# Reading a helical interface on a SHOCT domain, one mutation at a time

The target is a SHOCT domain-containing protein from bacteria, and the sequence used here may be just one domain of it. The binder is a minibinder of 78 residues, a small helical protein. The structures and the outcomes are computed, not measured: a model predicts each interface and judges how likely it is to bind. Whether any of these designs binds in reality is unknown.

Target sequence: MPSQWETFVDTLIAGGKQIAKDELKILISLSKEDANDFIRSQGEKLERYLDLLAAGQITKEEFELLVKDLKDLTEMRALELQVAAKASAQRLVAGVTKLIIEGLLKLV

Starting binder: NENGGEDSPDDRVIRAITRMIIAKSKSLAKEYGLDTDDIEFLEKYAKVHKDPKETLKRALRIYERVKIFARLVKEEQQ

The two are predicted to dock like this:
């Protein structure tokens, strides 16, 4: 069952945008299923922010602020995480940077 | 005074502003039933972190997030 953001991204791809949808879905899924509670909550937040943007409930500028806040918070809390969860935090930060900040945000 | 030490007068002002921003964030979040865990973590972080400007920047970003979600909650109430 596709989420609202997936449908939105599909319409962008159909319009010719080059969006790494599968990589973004994998990043979100891995985060939401992480062993660490904080990483799971960050995955849930990221998907929620994408759905809000897709629904038009927040602007692009608001979405960018929320995603940067999520990145900042993940980096900040990673200082207190055990090795495995710290790796998850690094993966999430890198993925958000590459797939959303340097990717999706430039196309919407 | 190359010590890079604790707080200059400017750093004390920045930390005071940060505390006010955190308090505003907590108050607004509680008013709209929003989660405060991130704000409380930032409050703890701000007490021990050496860079007051970075801490202020993070506090401002969290406050903006709280305002966005307060607006969304308010819109659902109408």
């Amino acid at each position: 069952m596709p989420s609202q953001w997936e449908t939105f991204v599909d319409t962008l791809i159909a319009g010719g945008k080059q969006i790494a949808k599968d990589e973004l879905k994998i990043l979100i899924s891995l985060s939401k299923e992480d062993a660490n509670d904080f990483i799971r909550s960050q995955g849930e937040k990221l998907e929620r922010y994408l759905d809000l943007l897709a629904a038009g409930q927040i602007t692009k500028e608001e979405f960018e602020l929320l995603v940067k806040d999520l990145k900042d918070l993940t980096e900040m809390r990673a200082l207190e995480l055990q090795v495995a969860a710290k790796a998850s935090a690094q993966r999430l930060v890198a993925g958000v940077t590459k797939l959303i900040i340097e990717g999706l945000l430039k196309l919407v | 005074n190359e010590n890079g030490g604790e707080d200059s007068p400017d750093d004390r002002v920045i930390r005071a502003i940060t505390r006010m921003i955190i308090a505003k964030s907590k108050s607004l979040a509680k008013e709209y039933g929003l989660d405060t865990d991130d704000i409380e973590f930032l409050e703890k972080y701000a007490k021990v972190h050496k860079d007051p400007k970075e801490t202020l920047k993070r506090a401002l970003r969290i406050y903006e997030r709280v305002k966005i979600f307060a607006r969304l909650v308010k819109e659902e109430q109408q």

The site on the target is almost entirely helical, with a short loop contributing Q57 and I58. It mixes greasy and charged surface. L52, L65, L66, L73 and M76 offer hydrophobic contact, Y49 adds an aromatic ring, and around them sit acids (E62, D69, D72, E75, E80) and bases (K45, R48, K68, R77).

The starting binder meets this surface with its second and third helices. On helix 2, D38 pairs with the target's K45 and R77, while F41, L42 and Y45 gather around the target's M76. On helix 3, the arginines R61, R65 and R71 form salt bridges with the target's D72, D69 and E62 in turn, and I68, F69 and L72 cover hydrophobic ground. Each variant below is compared with the reference, meaning the best design so far.

1. What happens with R61F, which swaps a positive charge on helix 3 for an aromatic ring? The variant is less likely to bind, by the model, so the reference stays as it was. R61 lies against the target's L65, K68 and D69 and forms a salt bridge with its D72. F61 keeps only slight contact with L65, D69 and D72. A likely reason is charge: phenylalanine has none to offer the two acids here.

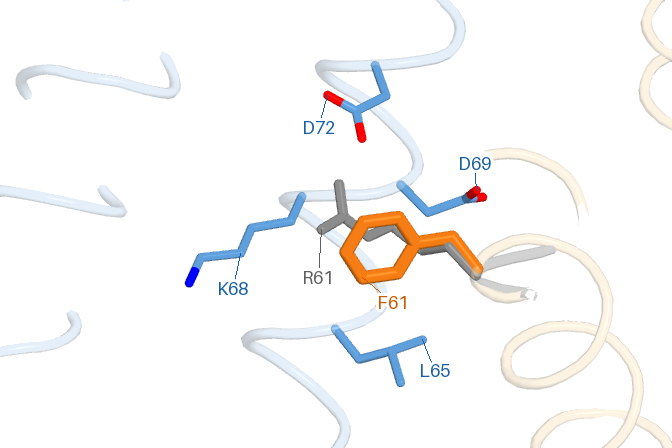
R61F in close-up, with the old side chain in gray, the new one in orange and the target's L65, K68, D69 and D72 in blue. Only one of the repeated predictions is pictured each time, with dashes for its possible hydrogen bonds; the text counts only contacts that most of the models share.

2. Can one greasy side chain stand in for another of the same size, as in I68L on helix 3? By the model, this variant is also less likely to bind than the reference, and the mutation is dropped. I68 sits against the target's E62 and L66. L68 keeps both contacts and adds the target's I58, so the local contacts do not explain the loss. Elsewhere, the binder's D38 now lies close to the target's D69, and two negative charges near each other may be part of the cost.

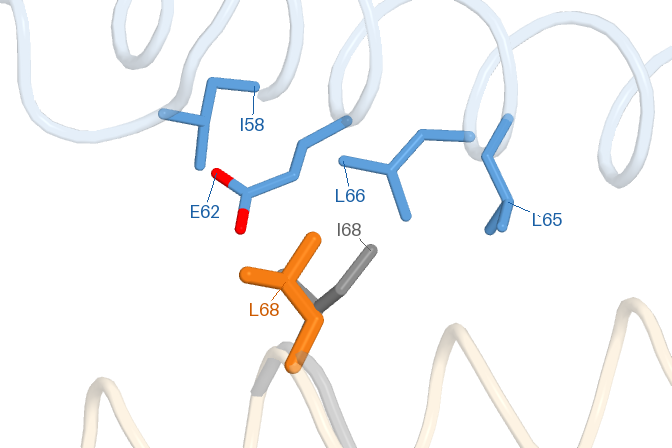
I68L beside the target's I58, E62, L65 and L66.

3. Does I62K, a lysine in place of a hydrophobic residue on helix 3, change the picture? It does: the model rates this variant more likely to bind, and K62 is carried forward in the new reference. I62 has only a light touch on the target's D69, whereas K62 lies against that residue and forms a salt bridge with it. Opposite charges meeting is the probable benefit. Other contacts shift too: the binder's R58 gains a salt bridge with the target's D72 and its R65 a hydrogen bond to Y49, while D38 loses its salt bridge with R77.

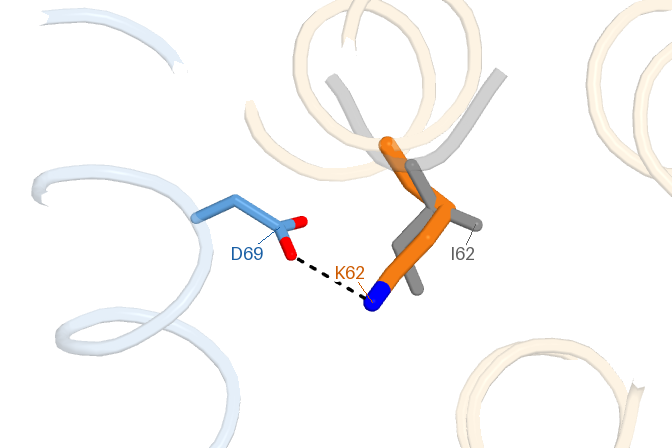
I62K and the target's D69.

4. What if R71, near the end of helix 3, becomes an uncharged methionine, R71M? The result is a variant less likely to bind, in the model's view, and the reference keeps its arginine. R71 forms a salt bridge with the target's E62. M71 has no charge to pair with that acid and makes only faint contact with E62 and Q57. Losing the charge pair is the simplest explanation.

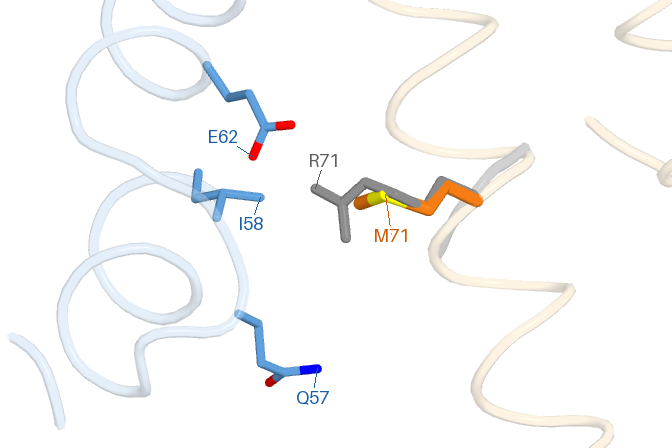
R71M with the target's Q57, I58 and E62.

5. How do I68L and R71M fare when made together? Much less likely to bind, according to the model, so neither is kept. L68 still rests on the target's E62 and L66 but no longer on L65, and M71 has no steady contact with the target at all. The binder's F69 and L72 both lose their hold on the target's L52. The missing salt bridge to E62 probably contributes, though the pair cannot be divided into separate shares.

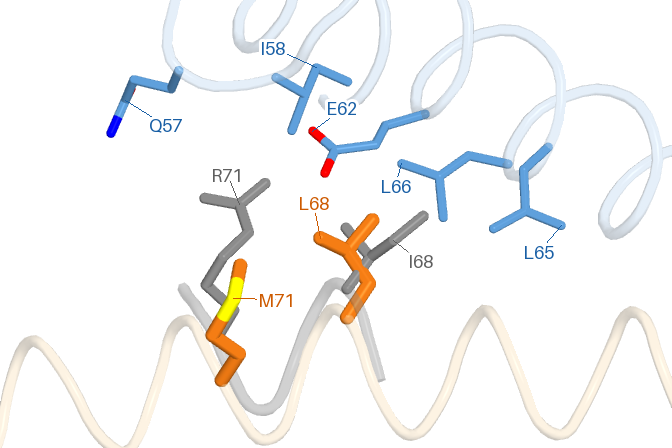
I68L and R71M near the target's Q57, I58, E62, L65 and L66.

6. Is one positive side chain as good as another at position 58 on helix 3, where the mutation is R58K? Here the model sees essentially no difference, and the reference is left alone. R58 lies on the target's D72 and M76 and forms salt bridges with D72 and E75. K58 keeps everything except the bridge to E75. Since lysine carries the same charge, it can plausibly do most of the same work.

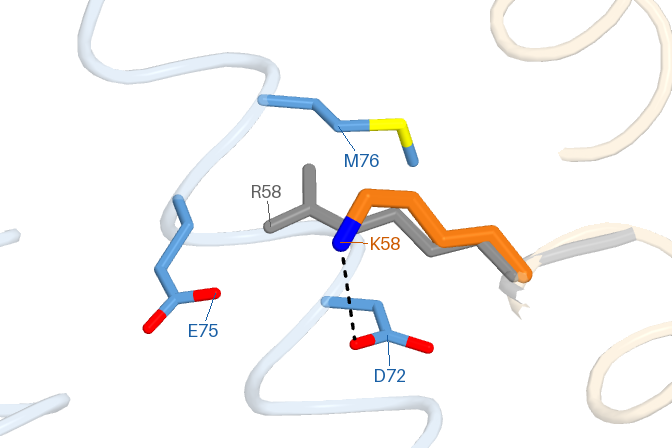
R58K alongside the target's D72, E75 and M76.

7. What does E64L do, trading a negative charge on helix 3 for a greasy side chain? Predicted binding is about level with the reference, which does not change. Both E64 and L64 rest on the target's L65. A hydrophobic residue might be expected to suit a leucine better, but the model shows no clear gain from it.

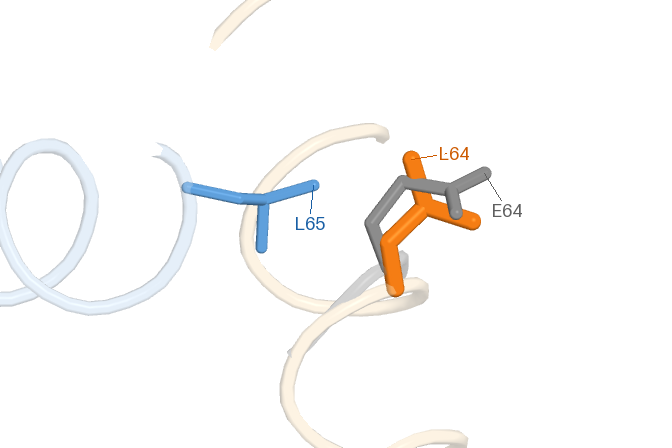
E64L against the target's L65.

8. Now two positions on helix 3 change at once, R61N and F69N. What do two small polar side chains do there? The variant is far less likely to bind, by the model, and the reference stands. N61 has only a weak contact with the target's D72, where R61 had a salt bridge as well as contact with L65, K68 and D69. N69 lightly meets R48 and L66, where F69 covered Y49, L52 and L66. The binder's R58 also loses its contact and salt bridge with D72, and E64 leaves L65. Smaller, uncharged side chains probably leave too much unfilled, but the two mutations cannot be told apart here.

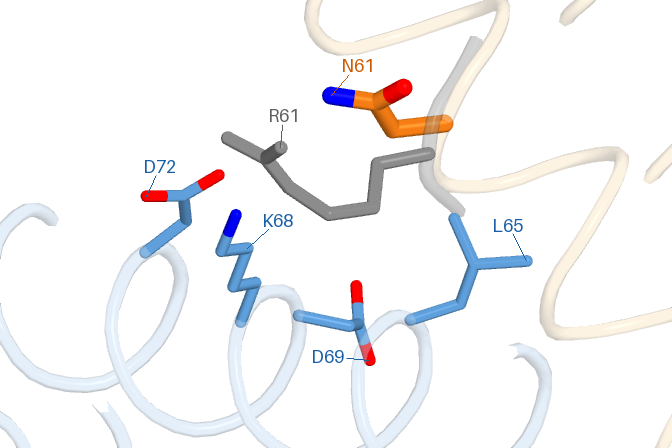
R61N with the target's L65, K68, D69 and D72.

9. What follows from K44R on helix 2 together with K62L on helix 3? This variant is more likely to bind, the model says, so R44 and L62 both go into the new reference. The contacts give a mixed account. L62 gives up the salt bridge that K62 had with the target's D69 and keeps only light contact. R44 approaches the target's R77, a like charge, where K44 had no steady contact. On the other side, D37 gains a hydrogen bond from its backbone to R77, and D38 regains its salt bridge with R77, while R65 loses its hydrogen bond to Y49. The firmer hold on R77 may explain the gain, but nothing here separates the two mutations.

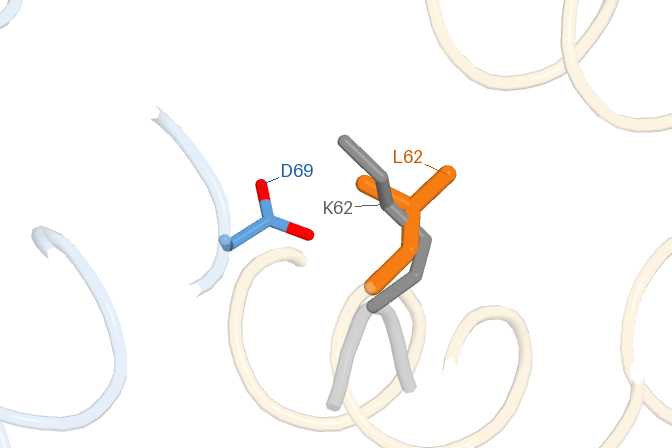
K62L and the target's D69.

10. What about T18V on helix 1 with R65Q on helix 3? By the model, the pair is much less likely to bind, and neither mutation is kept. Position 18 has no steady contact with the target before or after. R65 forms a salt bridge with the target's D69 and rests on L66, though it also sits near the like-charged K45. Q65 keeps L66 and gains a hydrogen bond to Y49, but loses D69. A neutral side chain cannot replace that charge pair, which is a reasonable guess at the cause, although T18V is not ruled out.

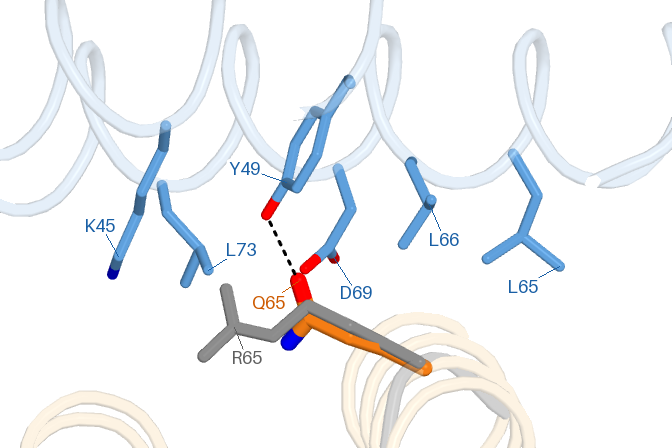
R65Q near the target's K45, Y49, L65, L66, D69 and L73.

11. Would a longer, more flexible greasy side chain suit position 68, as in I68M? The model puts this variant far below the reference in its likelihood of binding, so I68 remains. M68 rests on the target's E62 and L66, just as I68 does. D37 changes its hydrogen bond to the target's R77 for a salt bridge with the same residue. None of this accounts for so large a drop.

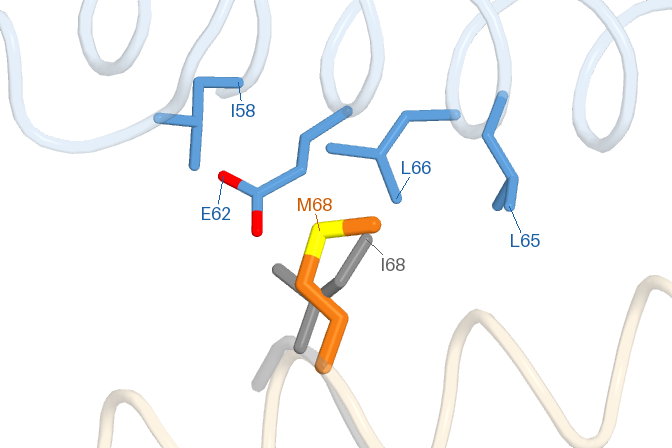
I68M with the target's I58, E62, L65 and L66.

12. What do R71M and L72V do side by side at the end of helix 3? Together they make binding far less likely, on the model's reckoning, and both are discarded. M71 loses the salt bridge with the target's E62 and has only slight contact with Q57. V72, a smaller side chain, stays on L52 but gives up Q57. The binder's E76 gains a salt bridge with R48, while contacts from D37, L42 and R61 are lost elsewhere. The missing charge pair at E62 is a likely part of the cost; the share due to L72V is unknown.

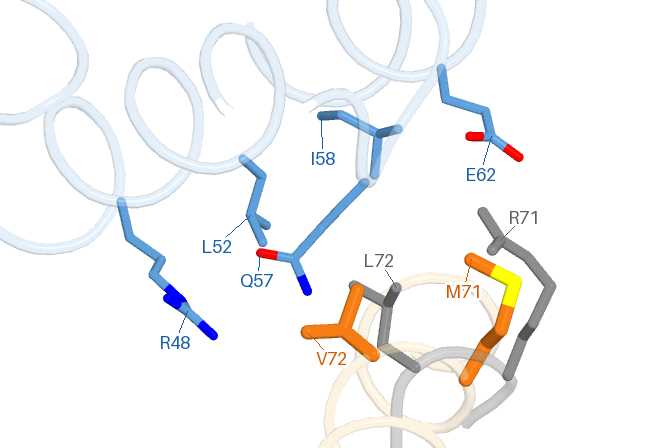
L72V and R71M beside the target's R48, L52, Q57, I58 and E62.

13. What does R65Q do with no other mutation beside it? It leaves the variant much less likely to bind, by the model, and the arginine stays. Q65 still rests on the target's L66 and forms a hydrogen bond to D69 in place of the salt bridge. It also removes the like charge near K45, yet that brings no net benefit. The probable reason is that a neutral partner is a weaker match for an acid than a positive one.

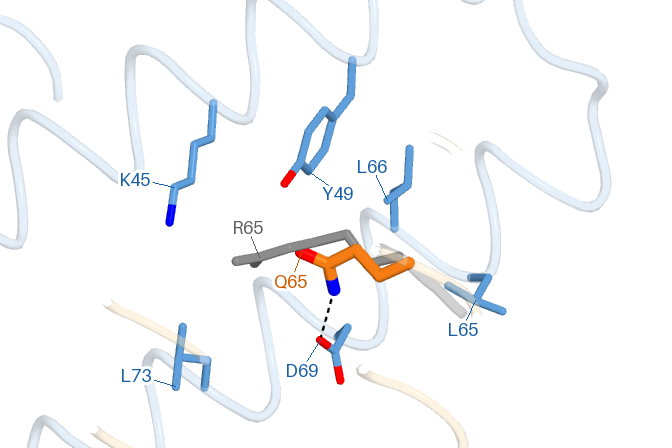
R65Q, made alone, and the target's K45, Y49, L65, L66, D69 and L73.

14. How does R61N fare when paired with F69Q? The model finds this variant less likely to bind than the reference, which again carries on unchanged. N61 loses the salt bridge with the target's D72 and touches L65, D69 and D72 only lightly. Q69 has no steady contact, where F69 covered R48, Y49, L52 and L66. The lost charge at position 61 fits the result, but the two effects remain entangled.

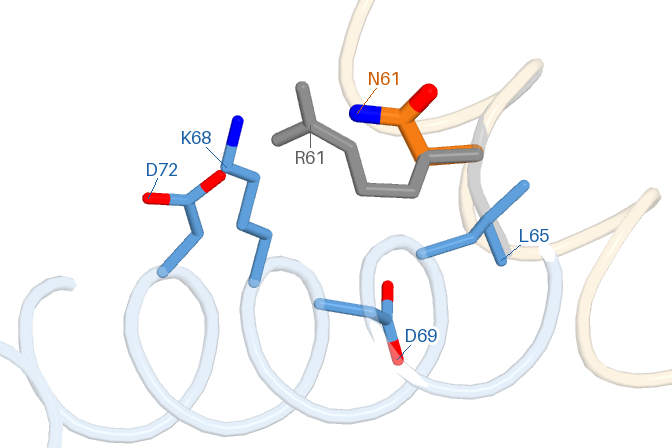
R61N, from the pair with F69Q, near the target's L65, K68, D69 and D72.

15. What comes of Y45N on helix 2 and F69L on helix 3? Binding becomes less likely, as the model sees it, and neither is carried forward. N45 remains against the target's M76, as Y45 was. L69 is hydrophobic but makes no steady contact, so the ground F69 covered at R48, Y49, L52 and L66 is given up. The smaller, non-aromatic side chain may reach less of it, though Y45N could also matter.

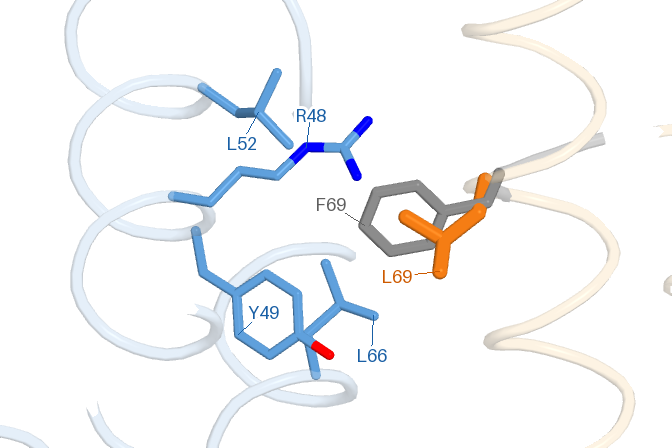
F69L and the target's R48, Y49, L52 and L66.

16. Can position 68 take a polar side chain, as in I68N? The variant is far less likely to bind, by the model, and isoleucine is retained. Here the model does not settle on a placement it trusts, so there are no new contacts to interpret. What is known is that I68 rests on the target's E62 and L66, and a polar asparagine is a poor substitute beside a leucine.

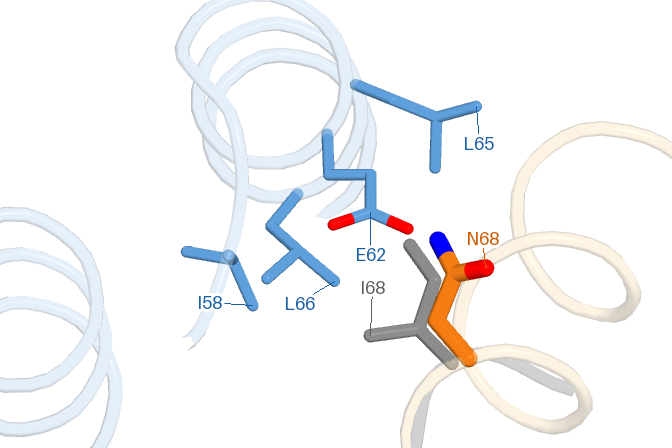
I68N laid onto the earlier design's pose, with the target's I58, E62, L65 and L66.

17. What about R58Y with E64G, which remove one charge of each sign from helix 3? The model calls it roughly even with the reference, and no change is made. Y58 keeps contact with the target's D72 and M76 but loses the salt bridge with D72. G64, with no side chain to speak of, has only a trace of contact with L65. Tyrosine's bulk may make up for the missing charge at position 58.

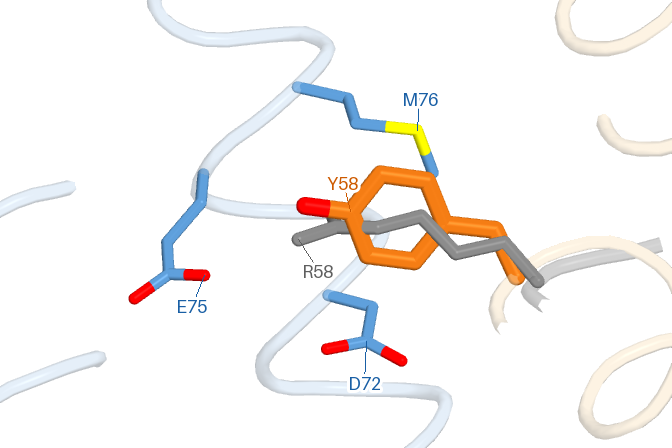
R58Y beside the target's D72, E75 and M76.

18. Does R65Q behave differently when F41L on helix 2 comes with it? This pair, too, is less likely to bind, by the model, and the reference holds. Q65 keeps L66 and D69 in reach, with a hydrogen bond to D69 but no salt bridge. L41 leaves the target's E80 but gains F38 and L73. Meanwhile D37 and D38 both lose their links to R77. The weaker pairing at D69 again seems relevant, while the effect of F41L alone is unclear.

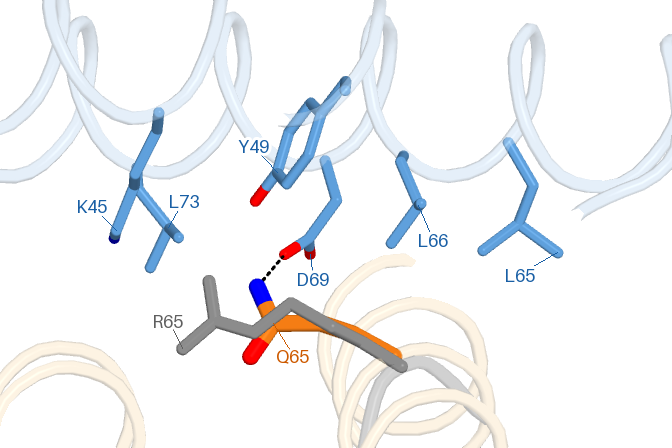
R65Q, from the pair with F41L, with the target's K45, Y49, L65, L66, D69 and L73.

19. Finally, what happens with F69D, an acid in place of the aromatic ring? The model predicts no real change in binding, so the reference stays as it is. D69 gives up contact with the target's Y49, L52 and L66, but forms a salt bridge with its R48. That opposite-charge pairing may offset the lost hydrophobic cover.

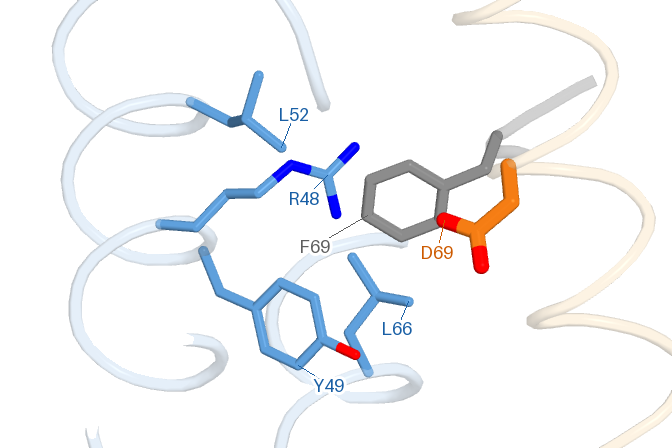
F69D and the target's R48, Y49, L52 and L66.

The best design overall is therefore the one carrying K44R and K62L on top of the earlier I62K. Compared with the starting binder, it differs at two positions, with R44 for lysine and L62 for isoleucine, and the model rates it far more likely to bind.

Final binder: NENGGEDSPDDRVIRAITRMIIAKSKSLAKEYGLDTDDIEFLERYAKVHKDPKETLKRALRLYERVKIFARLVKEEQQ

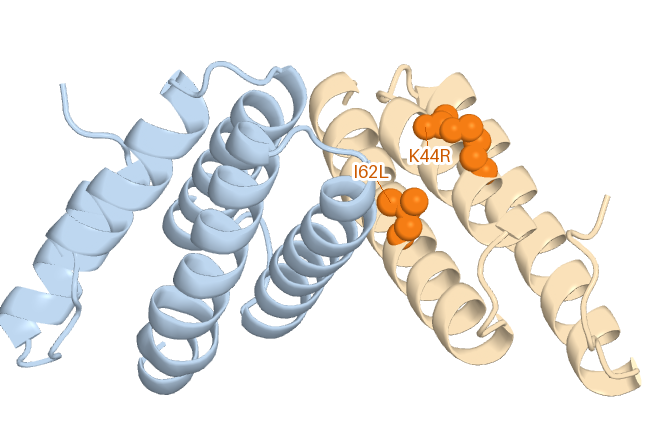
The whole final complex, with the target in pale blue, the binder in pale orange and the side chains that differ from the start as orange spheres.

What does this target want from a binder? The predictions favor a third helix that brings positive charge to the target's acids. R65, facing D69, has the clearest case: glutamine does worse there alone and in both pairs. R71, facing E62, also looks valuable, since methionine does worse alone and in both pairs. R61, facing D72, should stay charged: phenylalanine costs predicted binding, and asparagine appears only in pairs that do worse.

Between these charges, position 68 favors isoleucine. Leucine, methionine and asparagine all do worse, even though the first two keep most of its contacts, so matching contacts is no guarantee of matching predicted binding.

Other positions are more forgiving. Position 58 accepts lysine, and tyrosine when paired with E64G. Position 64 accepts leucine, and glycine in that same pair. Position 69 accepts aspartate, which can pair with R48, but leucine, asparagine and glutamine appear there only in pairs that do worse. At position 62, lysine beats isoleucine, yet leucine arrives with K44R in a variant that does better still, so a charge there is helpful but not essential.

On helix 2, D37 and D38 can hold the target's R77, and F41, L42 and Y45 surround M76. These roles are read from contacts, as no mutation tests any of them alone. Above all, the predictions advise against neutralizing the arginines that face D69 and E62, or replacing the isoleucine at position 68.